Designing a Helical Binder for a Clostridial Phospholipase D

The site in this talk poses a mixed chemical problem. One helix offers acidic side chains beside a small greasy patch, a loop follows it, and a second helix brings glycines and alanines, where there is little side chain to grip, close to a positively charged arginine. A binder has to satisfy charge, grease and bare surface at once. The target was phospholipase D from Clostridia, possibly one domain of it, and the binder was a 93-residue helical miniprotein. Every structure here was modelled and every effect on binding was computed, not measured, so any of them may be wrong.

Target sequence: MIEILVTGEKLVGKGIRSLGTVIEELIVSATDEIHVAAYLITSTTLVDLLAGAAGRGIRVYVVVNDLGEQPAGVREKLLAAVKKFEHFTVREFSRRNKGVLHAKVLVVDRNKAVVGSANFTYSGMTEGNYEIAVLLEGREAAIIARIIEEL

Starting binder sequence: NRDLSESEFRAIYSVHISASKAIPTAGEEGLEEIIARLRRFRRFLAEVERDARRAGASRSQRKRIRNARGYAEYLLESAREALREAREARRRR

Backbone model:
Amino acid sequence: MIEILVTGEKLVGKGIRSLGTVIEELIVSATDEIHVAAYLITSTTLVDLLAGAAGRGIRVYVVVNDLGEQPAGVREKLLAAVKKFEHFTVREFSRRNKGVLHAKVLVVDRNKAVVGSANFTYSGMTEGNYEIAVLLEGREAAIIARIIEEL
Amino acid sequence: NRDLSESEFRAIYSVHISASKAIPTAGEEGLEEIIARLRRFRRFLAEVERDARRAGASRSQRKRIRNARGYAEYLLESAREALREAREARRRR
Repeated sequence: MIEILVTGEKLVGKGIRSLGTVIEELIVSATDEIHVAAYLITSTTLVDLLAGAAGRGIRVYVVVNDLGEQPAGVREKLLAAVKKFEHFTVREFSRRNKGVLHAKVLVVDRNKAVVGSANFTYSGMTEGNYEIAVLLEGREAAIIARIIEEL
Repeated sequence: NRDLSESEFRAIYSVHISASKAIPTAGEEGLEEIIARLRRFRRFLAEVERDARRAGASRSQRKRIRNARGYAEYLLESAREALREAREARRRR
């Protein structure tokens, strides 16, 4: 199954769901695990939701390109979550690899994935930018989760 | 049908999301209000879980409801901790 998601005031509300709303709902709905591959995270709300998932026993795997390039508030919250929960993992792609991790991907329970143009920023997930993404449900989400684990 | 709809789960999830966004920026009075709301929400979810069990809801449904109640409990504990910290900070003045 594939659903088109958008951000941008002119696009939302014509039977097309908001990317930011769907990302938040997916994280809250998780029952087993969450995978995130991100270039840039500036949304402290997103990190709080991920930490909350870990707080209720959900395994959380985050890979970013470079922690030093994330805003201090986001970096601090990610590191605090790693310290607090043994099942919350953050990895840096740039420490182990040449090139740049530029993915913007969320996978929940190896069954649902959001893939799109938006960084995990307030403007990329809400009304500030015009972004397009897909929500896919099925076996392809498990493949994407395995890819993220190899990053 | 005994199972909750996706619309009903989205309504439940909206409460978790709203509370999660409010806790980091709330003051003492705001946190007291959030705690009261989360206590009512937790009671509601406990009733939903009990009703689902009595009605023979699927294992998948019961797992989702149990998970939703657990998250409400986590948020309640987070709000209580935030309130304790705010009260301690005021006591030091």

On the target, Glu24, Glu25, Val28 and Ser29 lay on the first helix, Ala30 and Thr31 in the loop after it, and Asp48, Leu49, Gly52 and Arg56 on the second helix. The binder met them with two helices. From its helix 1, Arg10 paired with Glu25, Lys21 paired with Glu24, and Tyr13, His16 and Ile17 covered Val28. From its helix 3, Lys63 and Asn67 faced the loop, while Tyr71 and Tyr74 lay over Gly52. This design was the first template.

Trial 1 made the mutations Gly70→Arg + Tyr71→His on binder helix 3. The pair is predicted to stabilize the complex, and it became the template. Gly70 had touched nothing on the target, and Arg70 only grazed the target's Arg56. Tyr71 had rested on Val28, Gly52 and Arg56; His71 kept Val28 and Arg56 and added a hydrogen bond to Arg56. That polar contact may have helped, but the two mutations were not separated.

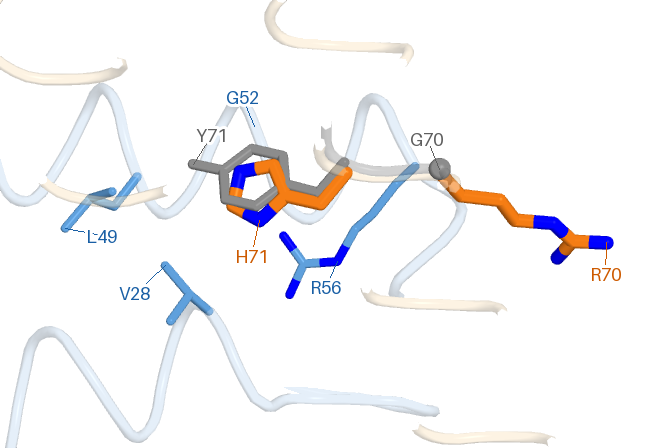
Close-up of Gly70→Arg and Tyr71→His, old side chains gray and new ones orange, with target residues Val28, Leu49, Gly52 and Arg56 in blue. Each close-up shows one of several predicted models, with close polar atoms joined by dashes; a bond that most other predictions lack is treated as absent in the text.

Trial 2 combined Asn67→Gly + Tyr74→Leu, both on helix 3. The double mutant was a far poorer predicted binder, so the template stayed as it was. Asn67 had sat against the target's Thr31, and Gly67, with no side chain, reached nothing. Tyr74 had covered Gly52 and Gly55; Leu74 leaned on Arg56 instead. A likely reason is lost surface: leucine lacks the broad ring that had lain over the glycines.

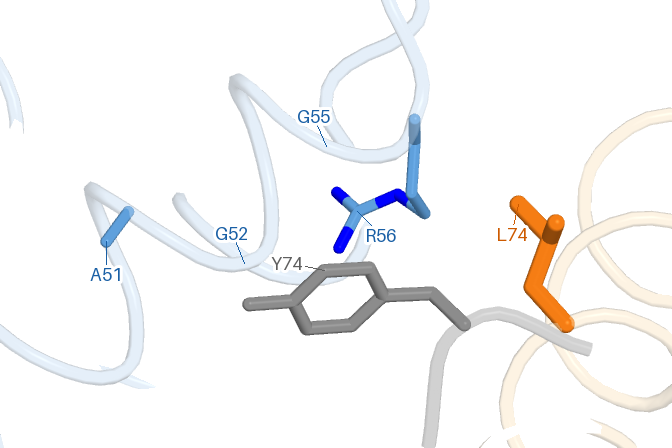
Close-up of Tyr74→Leu, with target residues Ala51, Gly52, Gly55 and Arg56.

Trial 3 moved to helix 1 with Arg10→Ser + Tyr13→Ile. It came out far behind in the prediction, and the template was kept. In the template, Arg10 formed a salt bridge with the target's Glu25, though it also sat near the like-charged Arg17, and Tyr13 lay against Val28 and Ser29. The mutant gave no trustworthy model, so its new contacts cannot be described. Serine carries no charge to pair with Glu25, which may be part of the loss.

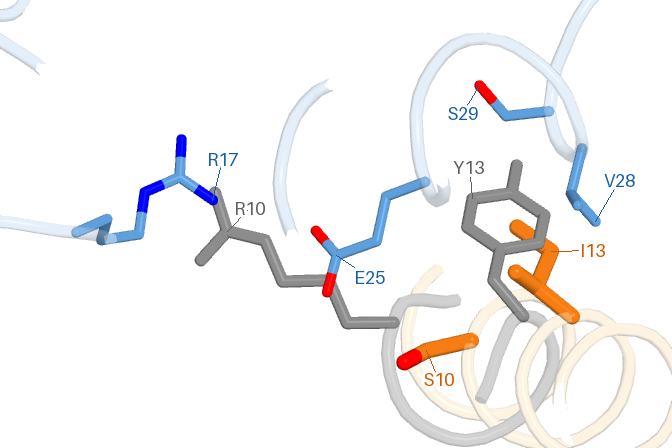
Close-up of Arg10→Ser and Tyr13→Ile, with target residues Arg17, Glu25, Val28 and Ser29.

Trial 4 tested Tyr13→Ile alone. It ranked far lower than the template, which was retained. Yet the contacts looked healthy: Ile13 still met the target's Val28 and Ser29 and added Glu25, and the binder's His16 now reached Val28 too. The contacts do not explain this result.

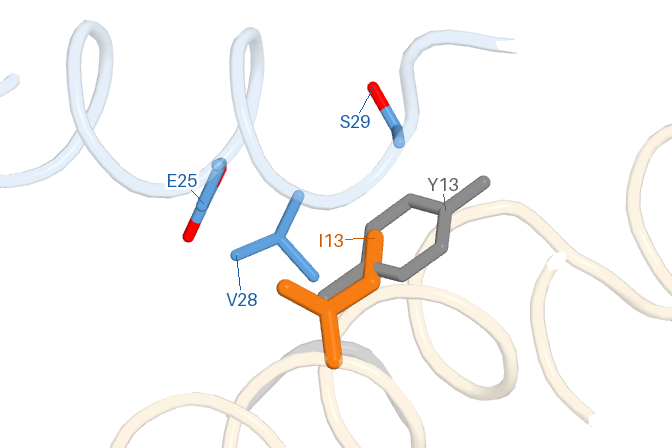
Close-up of Tyr13→Ile, with target residues Glu25, Val28 and Ser29.

Trial 5 joined three mutations, Tyr13→Val + Pro24→Tyr + Lys63→His. Together they are predicted to destabilize the complex by a large margin, and none was carried forward. Tyr13 had lain on Val28 and Ser29, Pro24 had just brushed the target's Asp48, and Lys63 had held Thr31 and formed a salt bridge with Asp32. No reliable model came back for the variant. Histidine is a weaker positive partner than lysine for Asp32, which may have contributed, but the three effects cannot be told apart.

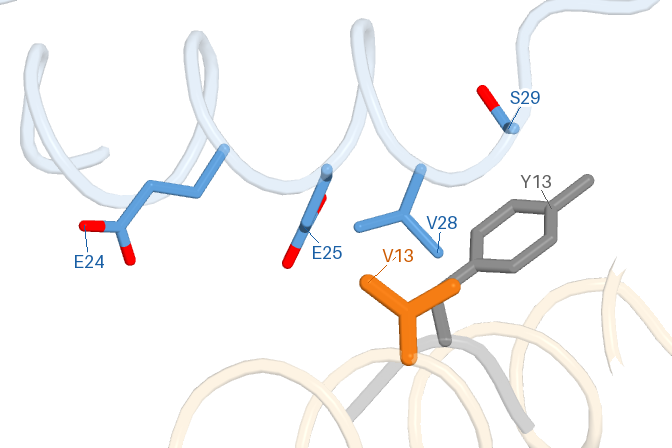
Close-up of Tyr13→Val, with target residues Glu24, Glu25, Val28 and Ser29.

Trial 6 brought Tyr13→Ile + Ser20→Glu + Lys63→Gln. The triple mutant was a much poorer predicted binder, and the template did not change. Ile13 rested on Glu25 and Val28. Ser20, which had only skimmed Asp48 and Leu49, became Glu20, which touched Leu49 and formed a salt bridge with the target's Arg56. Gln63, however, made no lasting contact where Lys63 had held Thr31 and Asp32. The lost charge at 63 may have outweighed the new salt bridge, though this trial cannot isolate it.

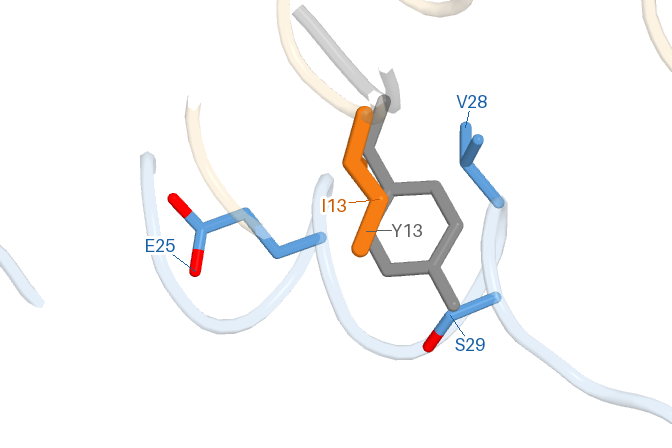
Close-up of Tyr13→Ile, with target residues Glu25, Val28 and Ser29.

Trial 7 paired Ile17→Val on helix 1 with His71→Phe on helix 3. It ranked lower than the template, plainly though not drastically, and was set aside. Val17 kept the target's Glu24 and Val28 but let go of Glu25. Phe71 covered Val28, Gly52 and Arg56, but the hydrogen bond His71 had made to Arg56 was gone. A shorter side chain at 17 and a nonpolar ring at 71 could each have cost something.

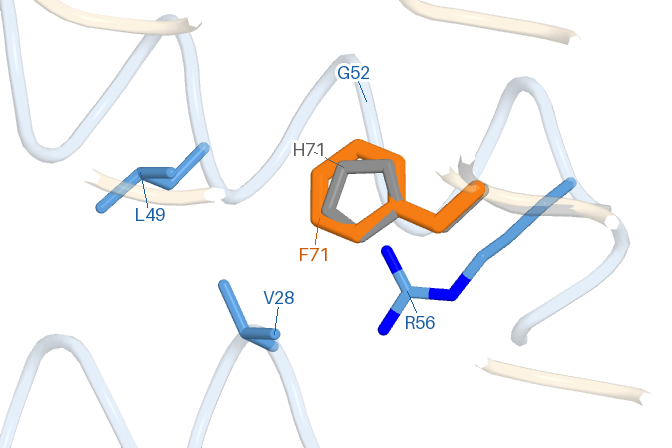
Close-up of His71→Phe, with target residues Val28, Leu49, Gly52 and Arg56.

Trial 8 put Tyr13→Ile together with Asn67→Leu + Ala68→His. The combination is predicted to stabilize the complex, and all three mutations entered the template. Ile13 met Glu25, Val28 and Ser29, much as it had when tested alone. Leu67 reached beyond Thr31 to Ile58 and Arg56, where Asn67 had touched only Thr31, and His68 just grazed Val28. Lys63 now made a hydrogen bond to the backbone of Thr31. Since Ile13 alone had fared so badly, its partners seem to matter, and leucine's added greasy contact is a plausible reason.

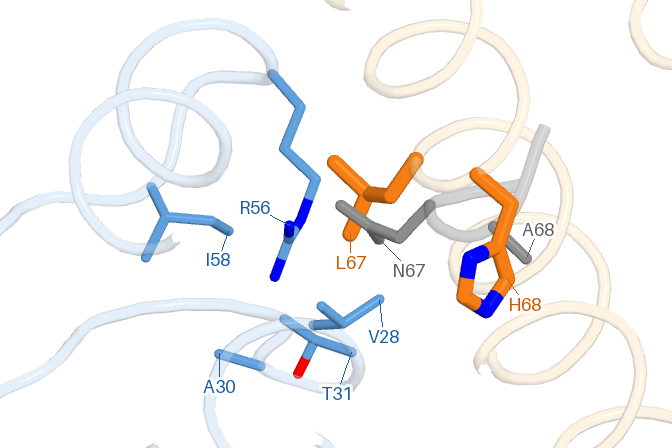
Close-up of Asn67→Leu and Ala68→His, with target residues Val28, Ala30, Thr31, Arg56 and Ile58.

Trial 9 made Lys63→Arg + Tyr74→Phe. The pair came out behind in the prediction, by a clear but not large step, and the template held. Arg63 kept the hydrogen bond to the backbone of Thr31 and added a salt bridge with Asp32. Phe74 stayed on the target's Ala51, Gly52 and Phe85 but lost Gly55, which Tyr74 had also touched. Elsewhere, the binder's Arg10 lost its salt bridge with Glu25, which may account for part of the drop.

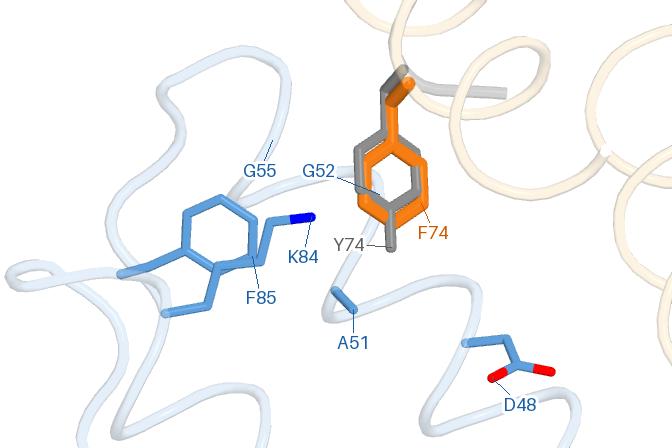
Close-up of Tyr74→Phe, with target residues Asp48, Ala51, Gly52, Gly55, Lys84 and Phe85.

Trial 10 combined Arg10→Lys + Ser20→Asp + Tyr74→Trp. This set ranked far lower, and the template was left alone. Arg10 had paired with Glu25, Ser20 had lightly touched Asp48 and Leu49, and Tyr74 had spread over Ala51, Gly52, Gly55 and Phe85. The model of the variant was too uncertain to read contacts from. Asp20 would put a negative charge near the target's negative Asp48, a possible source of repulsion.

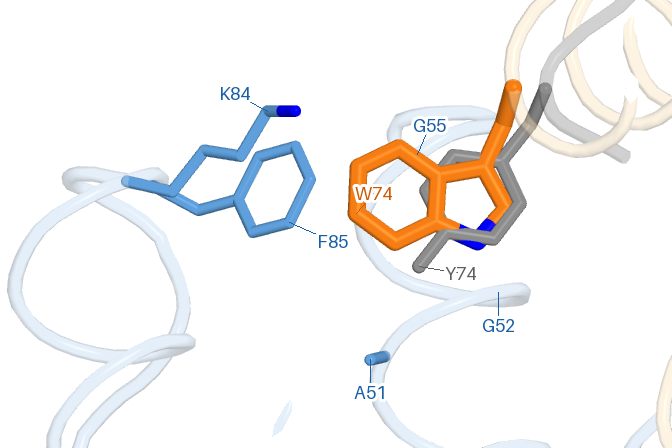
Close-up of Tyr74→Trp, with target residues Ala51, Gly52, Gly55, Lys84 and Phe85.

Trial 11 tried Arg10→Lys again, this time with Tyr74→Met. The double mutant is predicted to destabilize the complex strongly, so neither mutation was kept. The residues replaced were the same Arg10, paired with Glu25, and the same Tyr74, lying over the small residues of the second target helix. Again the model was not dependable. Methionine has no aromatic ring, which may matter on that flat surface, but the change at 10 clouds the reading.

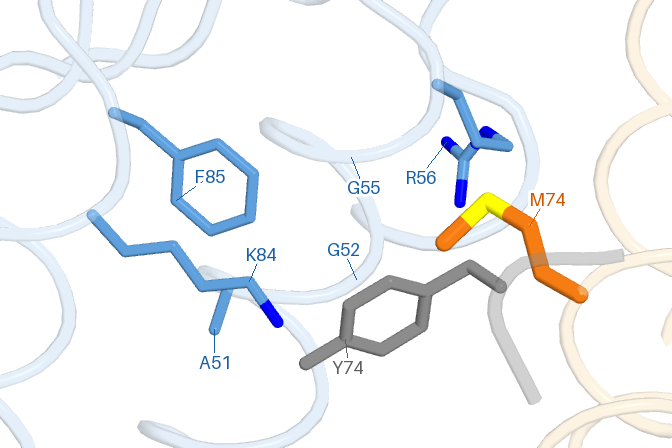
Close-up of Tyr74→Met, with target residues Ala51, Gly52, Gly55, Arg56, Lys84 and Phe85.

Trial 12 changed two neighbors on helix 3, Lys63→Phe + Leu67→Ile. The result was a far poorer predicted binder, and the template carried on. Lys63 had made its hydrogen bond to the backbone of Thr31, and Leu67 had touched Thr31, Arg56 and Ile58. The variant's placement on the target could not be trusted. Phenylalanine cannot make a hydrogen bond like lysine's, a likely part of the cost, while the effect of isoleucine stays unresolved.

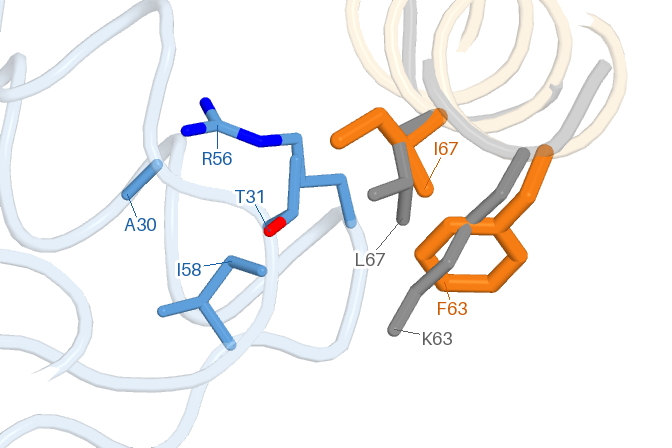
Close-up of Lys63→Phe and Leu67→Ile, the variant laid onto the earlier design's pose, with target residues Ala30, Thr31, Arg56 and Ile58.

Trial 13 tested Lys63→Met by itself. It came out far behind in the prediction, and the lysine stayed in the template. Met63 made no steady contact with the target, so the hydrogen bond to Thr31's backbone vanished. Contacts also slipped elsewhere: Arg10 no longer rested on Glu25, nor Leu67 on Ile58. Methionine is uncharged and cannot replace that hydrogen bond, which probably explains much of the drop.

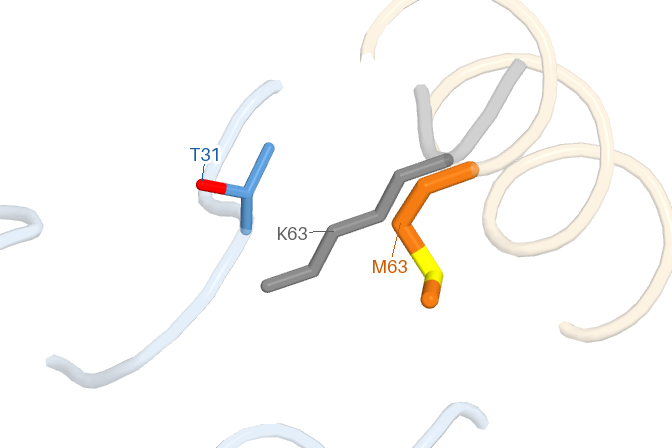
Close-up of Lys63→Met, with target residue Thr31.

Trial 14 made Ile13→Phe + Arg64→Met. The pair ranked far lower than the template, which stood. Phe13 held Val28 and Ser29 but lost the touch on Glu25 that Ile13 had made. Met64 leaned on Thr31, which Arg64 had only brushed. Meanwhile Arg10 lost its packing against Glu25, and His16 its contact with Val28. The bulkier ring may have disturbed its neighbors on helix 1, although the second mutation leaves that open.

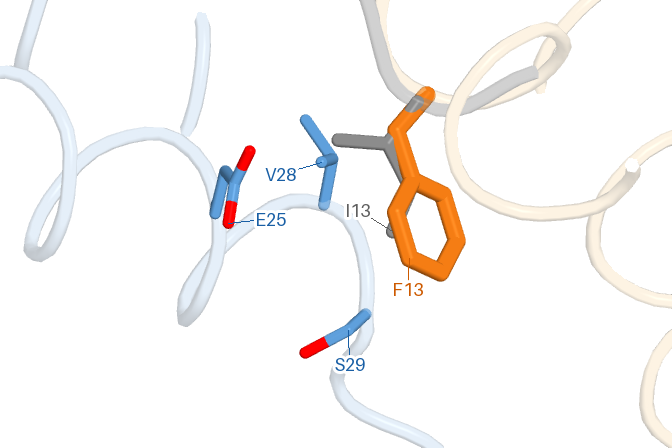
Close-up of Ile13→Phe, with target residues Glu25, Val28 and Ser29.

Trial 15 made the single mutation Thr25→Val near the end of helix 1. It ranked level with the template in the prediction, and the template was kept. Neither Thr25 nor Val25 made a steady contact with the target, which fits the absence of any clear effect.

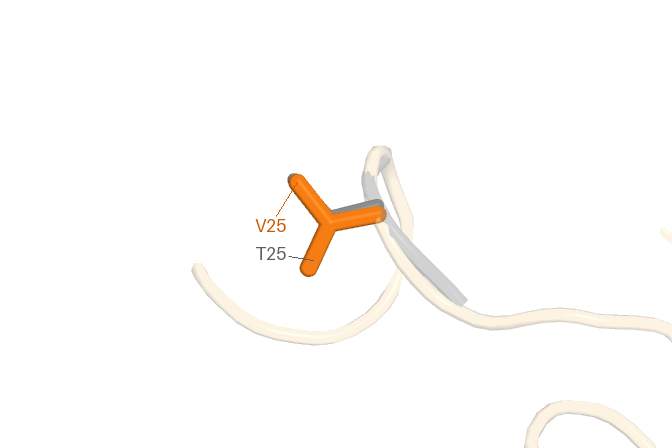
Close-up of Thr25→Val, where no target residue is close enough to be drawn.

Trial 16 set Arg70→Glu beside His71→Phe. The two are predicted to destabilize the complex by a wide margin, and the template was unchanged. The binder settled in a different pose. Arg70 had rested on Arg56, whereas Glu70 lay against the target's Lys84 and Phe85. His71 had bonded to Arg56, whereas Phe71 covered Ala51, Gly52 and Phe85. Reversing the charge at 70 may have helped shift the binder, but the pair cannot be split.

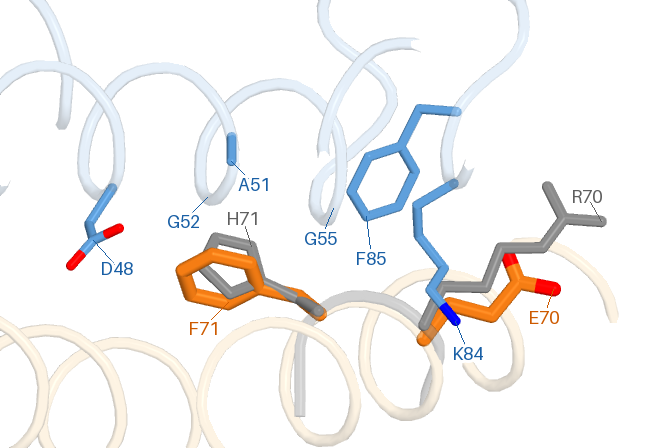
Close-up of Arg70→Glu and His71→Phe, the old binder laid onto the new pose, with target residues Asp48, Ala51, Gly52, Gly55, Lys84 and Phe85.

Trial 17 tested Ser20→Thr on its own. The mutant was a better predicted binder, and Thr20 joined the template. Ser20 had barely reached the target's Asp48 and Leu49, and Thr20 sat firmly against both. Leu67 gave up its contact with Arg56, evidently without erasing the gain. Threonine is slightly larger than serine and still uncharged, which probably suits this spot.

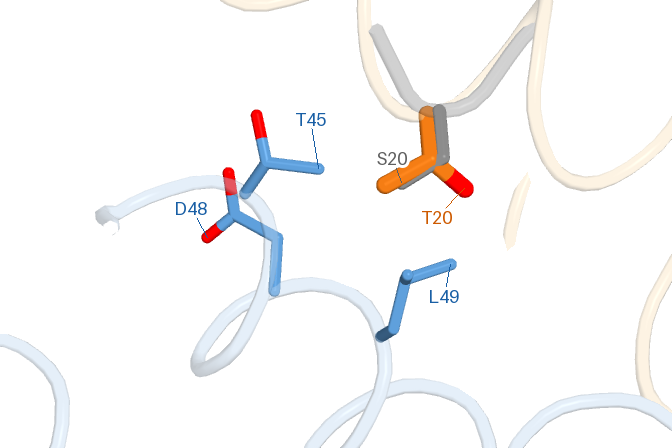
Close-up of Ser20→Thr, with target residues Thr45, Asp48 and Leu49.

Trial 18 combined His68→Leu + Arg70→Trp. The prediction put it on a par with the template, which was not replaced. Leu68 grazed Val28 just as His68 had, and Trp70 still rested on Arg56. Ile17 lost Val28 and Leu67 lost Ile58, yet the ranking hardly moved. The similar contacts at the mutated positions may be why.

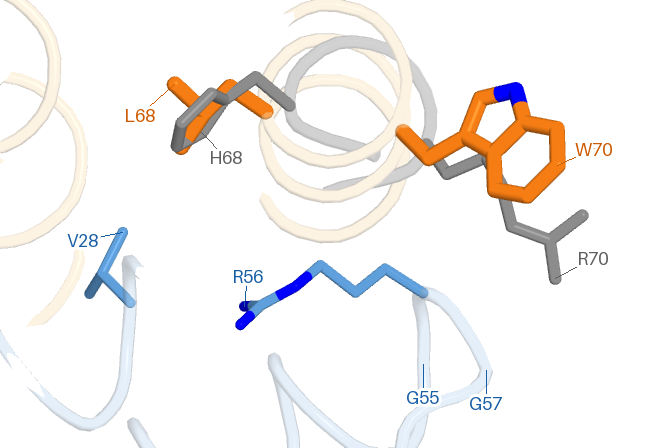
Close-up of His68→Leu and Arg70→Trp, with target residues Val28, Gly55, Arg56 and Gly57.

The best design overall was therefore the template from trial 17. It is predicted to bind far better than the starting design, and it differs by Tyr13→Ile, Ser20→Thr, Asn67→Leu, Ala68→His, Gly70→Arg and Tyr71→His.

Final binder sequence: NRDLSESEFRAIISVHISATKAIPTAGEEGLEEIIARLRRFRRFLAEVERDARRAGASRSQRKRIRLHRRHAEYLLESAREALREAREARRRR

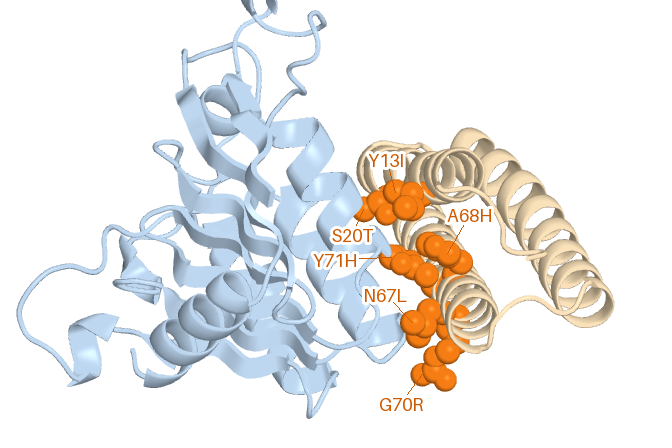
The whole final complex, target pale blue and binder pale orange, with the side chains that differ from the start shown as orange spheres.

What, then, does this target want from a binder? The predictions favor a lysine at 63, facing the target's Thr31 and Asp32. Every replacement there ranked lower, and methionine did so alone, so uncharged side chains are best avoided. Position 67 favors leucine, which reaches Thr31 and Ile58, although it arrived with partners. Position 20 favors a small, uncharged side chain against Asp48 and Leu49: threonine gained by itself, while the acidic versions appeared only in losing combinations.

Position 74 seems to want tyrosine over Ala51, Gly52, Gly55 and Phe85. Leucine, phenylalanine, tryptophan and methionine all came out behind, but never alone. Arginine at 10, opposite Glu25, is a similar case: serine and lysine both lost in company. At 71, histidine, with its hydrogen bond to Arg56, looks preferable to phenylalanine, again without an isolated test. Position 70 accepted arginine, and tryptophan cost nothing visible, but glutamate went with a shifted pose. Position 13 depends on its surroundings: isoleucine failed alone, then succeeded beside Leu67 and His68. That is perhaps the most useful lesson here, because a mutation's predicted value belongs to the template it was tried in.